Side-chain swaps in a nanobody designed against UPF0250 protein DEQ32_07065

The target is UPF0250 protein DEQ32_07065, from Gammaproteobacteria: MNELEAPNISFPCDYPIKVVGDTRAGLHEDVYEIVLKHDPSLTTDKVSQRTSRKGNFISISFMLRAVGQEQLEALFDDLKKLEAVRMVL

The starting binder is a nanobody of 119 residues: QVQLQESGGGLVQAGGSLRLSCAASGYTFLINITAWYRQAPGKEREFVAAIMKGGSTNYADSVKGRFTISRDNAKNTVYLQMNSLKPEDTAVYYCAALEFDGRVLYDYWGQGTQVTVSS

The site combines a beta-sheet face with neighbouring loops. The target's strands present hydrophobic Val20, Phe57, Met87 and Leu89 alongside charged Lys18, Asp22, Arg50 and Arg86, and a polar loop runs from Ser52 to Asn56. The nanobody's third binding loop, CDR3, lies against that loop and Phe57. Its CDR1 meets target Arg86 and Met87, and its framework adds contacts through Tyr37, Arg45, Phe47 and Trp109. Numbering is sequential along each chain and follows no antibody scheme.

Every structure and every effect on binding described here comes from computation, not experiment. Each step alters the template, meaning the best design so far.

In step 1, L98F is predicted to make binding much weaker. Leu98, in the binder's CDR3, rests against target Phe57, whereas the phenylalanine variant has no reliably modelled placement. The ring may be too bulky for the space, though there are no dependable new contacts to confirm this. The starting design remains the template.

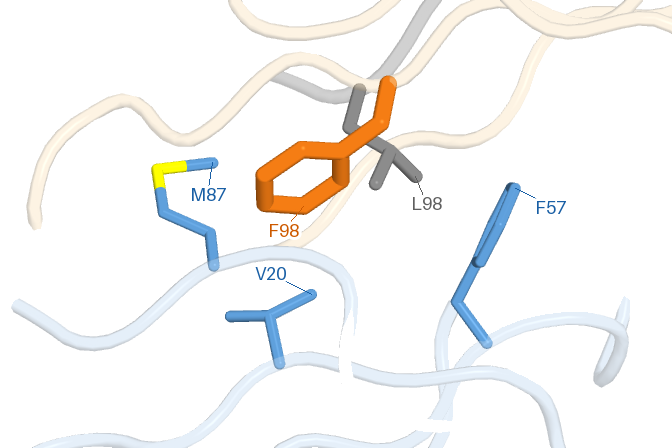
L98F is shown near target Val20, Phe57 and Met87, with the old side chain gray, the new one orange and target residues blue. The close-ups each come from a single predicted structure, whose polar contacts are dashed; the discussion ignores those that don't recur across predictions.

Step 2 pairs I33T with L98D and is classed as sharply reducing predicted affinity. In the template, CDR1 residue Ile33 lies against target Arg86 and Leu98 against target Phe57; the variant cannot be positioned with confidence. Burying a carboxylate beside an aromatic ring is probably costly, but the smaller threonine could contribute too. Neither swap is kept.

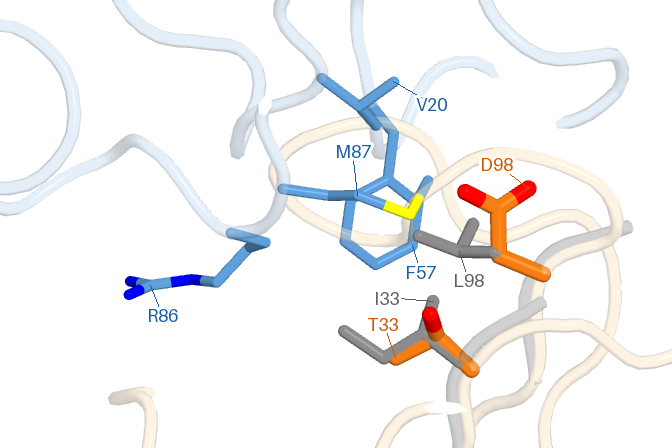
I33T and L98D are laid onto the earlier design's pose, beside target Val20, Phe57, Arg86 and Met87.

The step 3 variant, R103F with V104F, is likely to bind about as well as the template. CDR3 position 103 hydrogen-bonds to target Arg50 through its backbone, so the bond can survive a new side chain. Position 104 gives up packing against target Arg53 and only grazes Arg50. Elsewhere, binder Ile33 and Met52 replace Asn32 against target Met87, and binder Asp107 loses its bond to the backbone of target Asn56. These changes seem to balance, and the template stays.

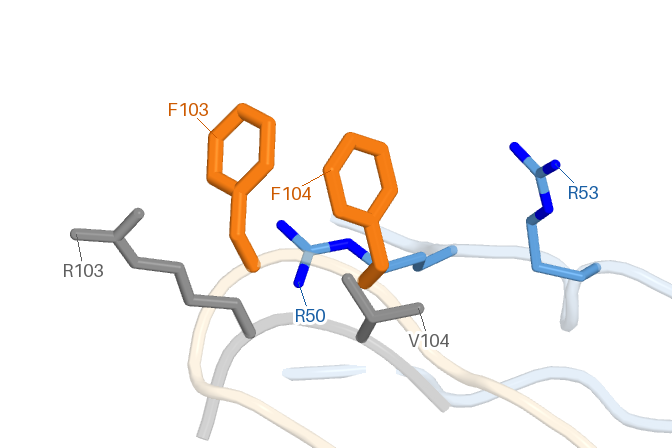
R103F and V104F appear with target Arg50 and Arg53.

With V104W, in step 4, the binder is expected to hold the target much as the template does. Tryptophan also leaves target Arg53 and merely brushes Arg50, while binder Ile33 picks up target Met87. A large aromatic group apparently finds little to bury itself against here, and the swap is not retained.

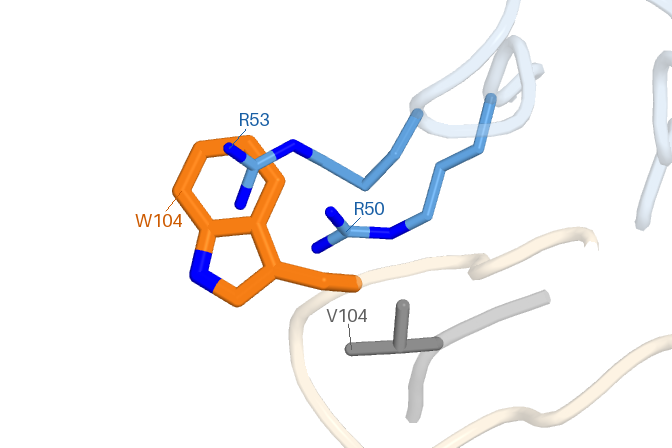
V104W is drawn beside target Arg50 and Arg53.

Following I33M in step 5, the modelled complex is much more stable. Methionine lies against target Arg86 just as isoleucine does, so the visible differences are elsewhere: binder Leu98 gains target Met87 and binder Leu105 gains target Val20, although the backbone bond from binder Arg103 to target Arg50 disappears. Replacing a beta-branched side chain with a flexible one may let the hydrophobic surfaces settle closer together. This variant becomes the template.

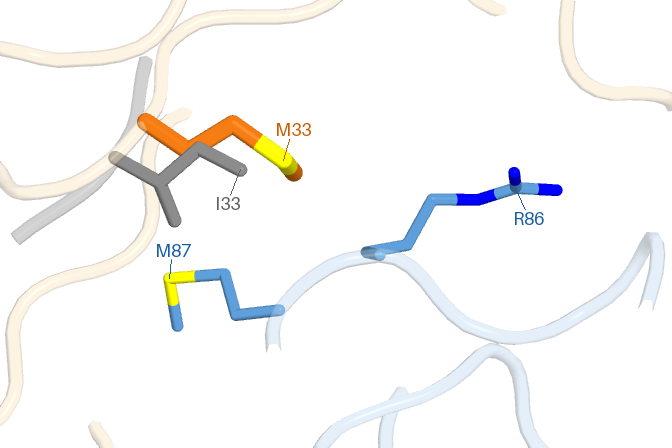
I33M is shown with target Arg86 and Met87.

In step 6, the interaction made by the L98I variant keeps roughly the template's predicted strength. Isoleucine retains target Phe57 but loses Met87, while binder Leu105 gains contact with Phe57. An aliphatic side chain of the same size seems acceptable here, but it offers no clear advantage, and Leu98 stays.

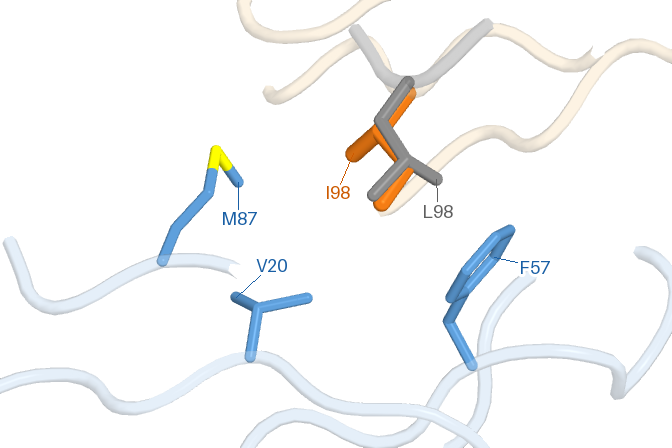
L98I appears among target Val20, Phe57 and Met87.

In step 7, D107Y makes computed binding far weaker. Asp107, in CDR3, hydrogen-bonds to target Ser52 and Asn56 and to the backbone of Arg53, Lys54 and Asn56. Tyrosine touches target Ser52 and Phe57 but makes none of these bonds. The backbone pairing of binder Leu105 with target Arg53 also goes, as does the bond from binder Arg45 to target Asn56. A compact carboxylate can accept hydrogen bonds from all around a tight loop, which a bulky ring presumably cannot imitate. Asp107 is retained.

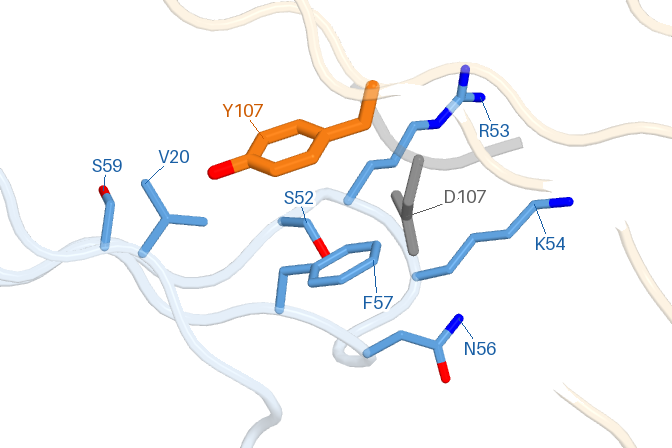
D107Y is shown with target Val20, Ser52, Arg53, Lys54, Asn56, Phe57 and Ser59.

Step 8, L105W with D107T, falls in the strongly affinity-reducing class by prediction. In the template, Leu105 lies against target Val20 and Ser52 and pairs its backbone with target Arg53, beside the bonds made by Asp107. With both replaced, no dependable binding arrangement emerges. Crowding by tryptophan and loss of the carboxylate are both plausible causes, and both swaps are dropped.

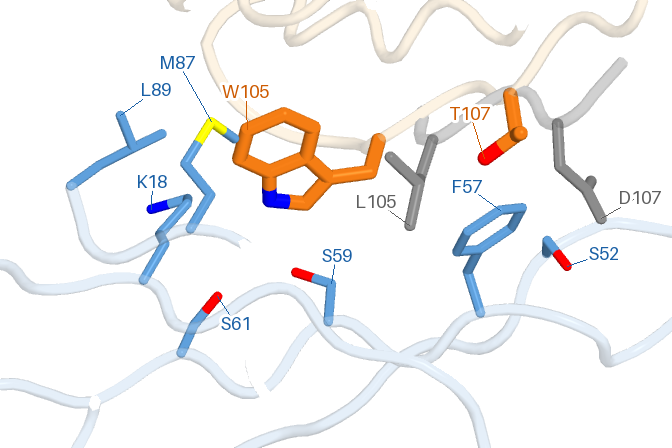
L105W and D107T appear with target Lys18, Ser52, Phe57, Ser59, Ser61, Met87 and Leu89.

The M33Y variant of step 9 is predicted to bind less avidly than the template. Tyrosine keeps target Arg86 and adds Met87, while binder Asn32 loses its contact with that methionine. This exchange does not clearly explain the decline, though a rigid ring may adapt less well than a flexible chain. Met33 stays.

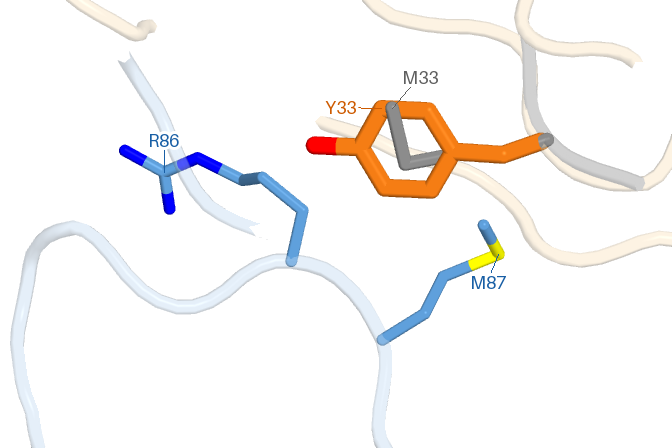
M33Y is drawn next to target Arg86 and Met87.

With Y106F and D107A, in step 10, the binder is expected to hold the target far more loosely. CDR3 residue Tyr106 leans on target Arg53, whereas phenylalanine finds no lasting contact. Ala107 touches only target Phe57, and binder Leu105 loses its hold on target Ser52 and Arg53. The resemblance to step 7 points toward the missing aspartate, although the two swaps are not separated here. The template is unchanged.

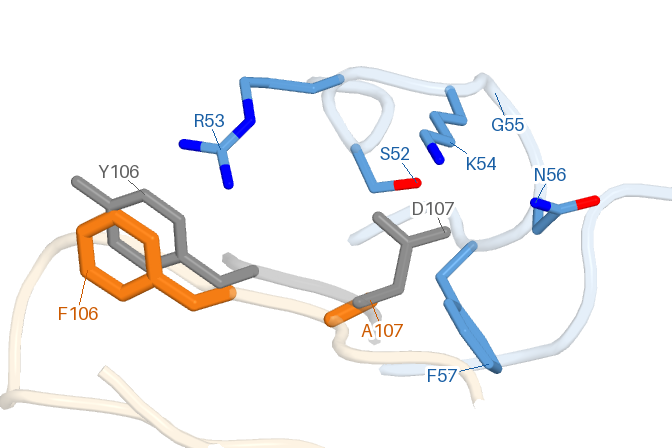
Y106F and D107A are shown along target residues Ser52 to Phe57.

Following L98M and Y108Q in step 11, the complex is predicted to be less stable. Met98 keeps target Phe57 and Met87 and adds Val20, while CDR3 position 108 only skims target Lys54 before and after. These contacts do not account for the loss, nor show which swap causes it. Touching more residues need not mean fitting better, and neither swap is carried forward.

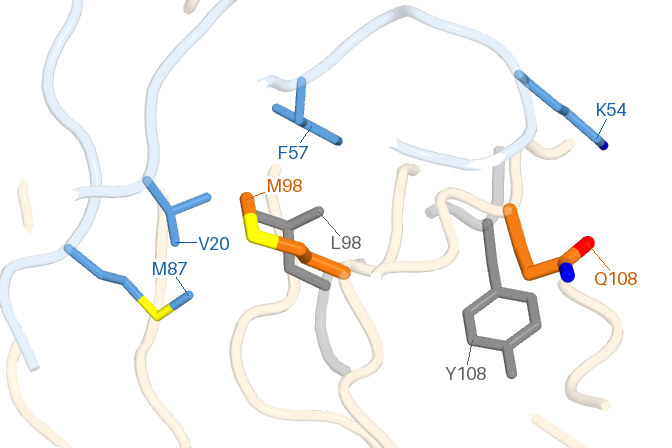
L98M and Y108Q appear with target Val20, Lys54, Phe57 and Met87.

In step 12, the interaction made by the D107Q variant loses a great deal of predicted strength. Glutamine still hydrogen-bonds to target Ser52 and Asn56, but no longer to the loop's backbone. Binder Leu105 again loses target Ser52 and Arg53, and binder Tyr106 comes away from Arg53 too. Polarity alone thus seems insufficient: the loop probably needs aspartate's short reach, its charge, or both. The template keeps Asp107.

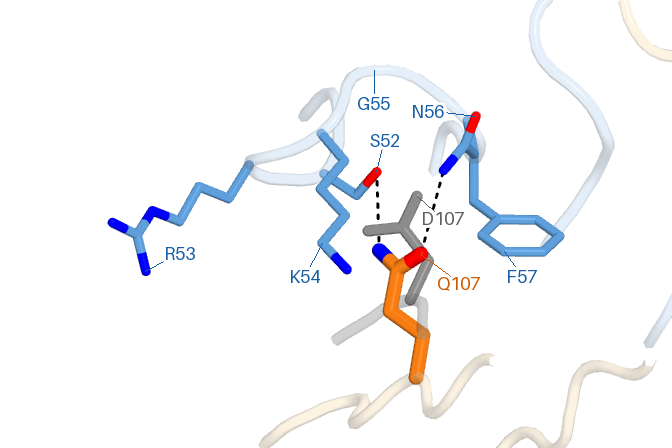
D107Q is drawn against target residues Ser52 to Phe57.

In step 13, N32I and D107K together make predicted binding much weaker. CDR1 residue Asn32 contacts target Met87 in the template, but the variant's position is too uncertain to assign contacts. Lysine would bring a long, positive side chain to a target loop already carrying Arg53 and Lys54. That is a likely cause, though the share of N32I is unknown. Both are discarded.

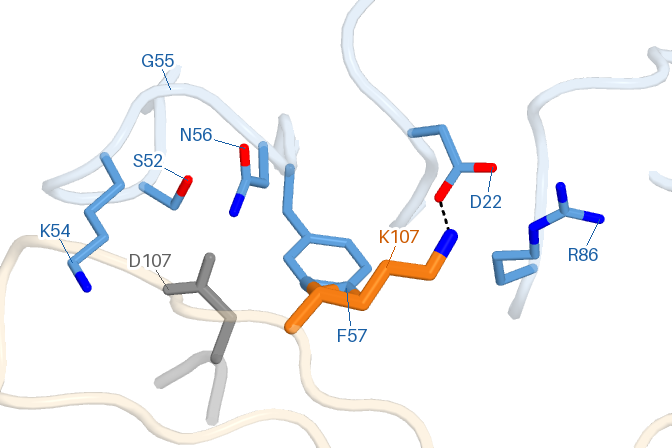
D107K is shown with target Asp22, Ser52, Lys54, Gly55, Asn56, Phe57 and Arg86.

Step 14, L98K, is classed as greatly lowering computed affinity. Leucine sits against target Phe57 and Met87, and with lysine no trustworthy model of the complex results. Together with step 2, this suggests that the hydrophobic patch accepts neither sign of charge, presumably because burial strips the charged group of water. Leu98 remains.

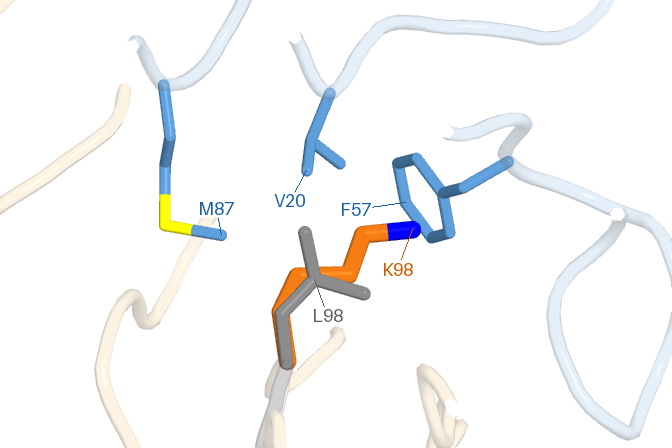
L98K is laid onto the earlier design's pose, near target Val20, Phe57 and Met87.

The step 15 variant, L98F with V104G, is expected to bind far less avidly than the template. Phe98 adds target Val20 to Phe57 and Met87, and position 104 shifts its faint contact from target Arg53 to Arg50. Binder Leu105, however, moves from target Val20 to Ile58 and Ser59, and binder Asp107 loses its bonds to the backbone of target Arg53 and Asn56. The ring may push CDR3 out of position, consistent with step 1, and glycine may also loosen it. Neither is kept.

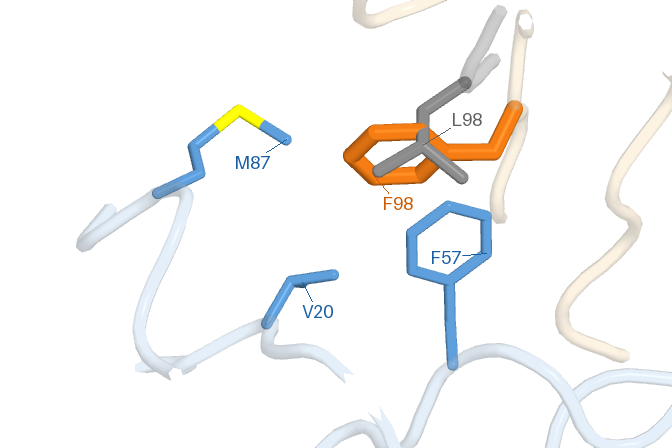
L98F is drawn with target Val20, Phe57 and Met87.

With M52A and V104S, in step 16, the binder is predicted to hold the target more tightly. Binder position 52, in CDR2, touches target Met87 as either residue, and position 104 trades a glancing contact with target Arg53 for one with Arg50. Binder Met33 now reaches target Val20 and Phe57, and binder Asn58 bonds to the backbone of target Arg86. In exchange, target Met87 loses binder Asn32 and Leu98, and target Val20 loses binder Leu105. The smaller alanine may let the nanobody reseat itself, but the gain belongs to the pair, and both enter the template.

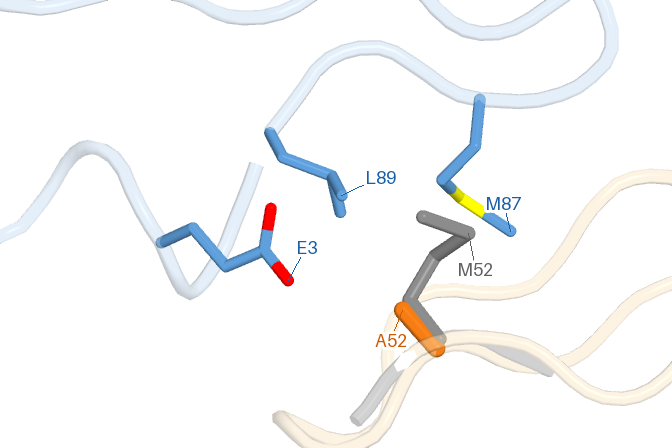
M52A is shown with the old binder laid onto the new pose, near target Glu3, Met87 and Leu89.

Following F100D and G102Y in step 17, the modelled complex is more stable. In CDR3, Phe100 lies across target Lys18, Val20, Ser59 and Leu89, whereas Asp100 forms salt bridges with target Lys18 and Arg50. Binder Tyr102 hardly reaches Arg50, and the backbone bonds to that arginine from binder positions 102 and 103 are lost. Binder Asn32 gains target Leu89, and binder Leu105 gains target Thr51. Charge pairing plausibly suits this basic patch better than a ring does, although neither swap is tested alone. Both are kept.

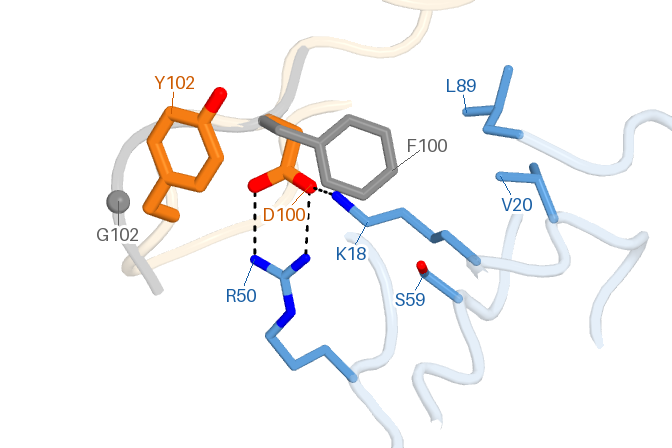
F100D and G102Y appear with target Lys18, Val20, Arg50, Ser59 and Leu89.

The best design overall carries I33M, M52A, F100D, G102Y and V104S. Its interface is modelled with confidence, and its predicted binding is far stronger than that of the starting design.

Its sequence is: QVQLQESGGGLVQAGGSLRLSCAASGYTFLINMTAWYRQAPGKEREFVAAIAKGGSTNYADSVKGRFTISRDNAKNTVYLQMNSLKPEDTAVYYCAALEDDYRSLYDYWGQGTQVTVSS

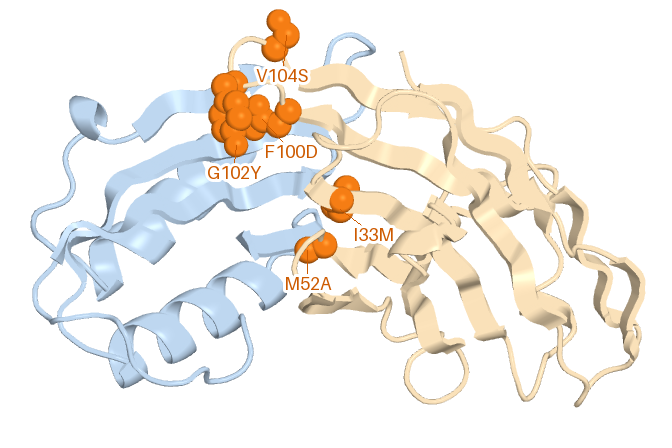
The whole final complex is shown with the target pale blue, the binder pale orange and side chains that differ from the start as orange spheres.

Against this target, the predictions favor a precise polar anchor beside closely fitted hydrophobic packing. The anchor is binder Asp107, bonded into the target loop from Ser52 to Asn56 and supported by binder Leu105 and Tyr106. The packing, around target Val20, Phe57 and Met87, is best served by flexible methionine at binder position 33 and leucine or isoleucine at 98. Framework residues Tyr37, Arg45, Phe47 and Trp109 also contact the target, though no step varies them.

On the evidence of paired swaps, the predictions also favor small residues at binder positions 52 and 104, and an aspartate at 100, accompanied by Tyr102, facing target Lys18 and Arg50. Aromatic bulk at binder positions 103 and 104 brings no computed benefit. The changes to avoid are a charge or a ring at 98, tyrosine in place of Met33, and replacement of Asp107, even by a residue as polar as glutamine.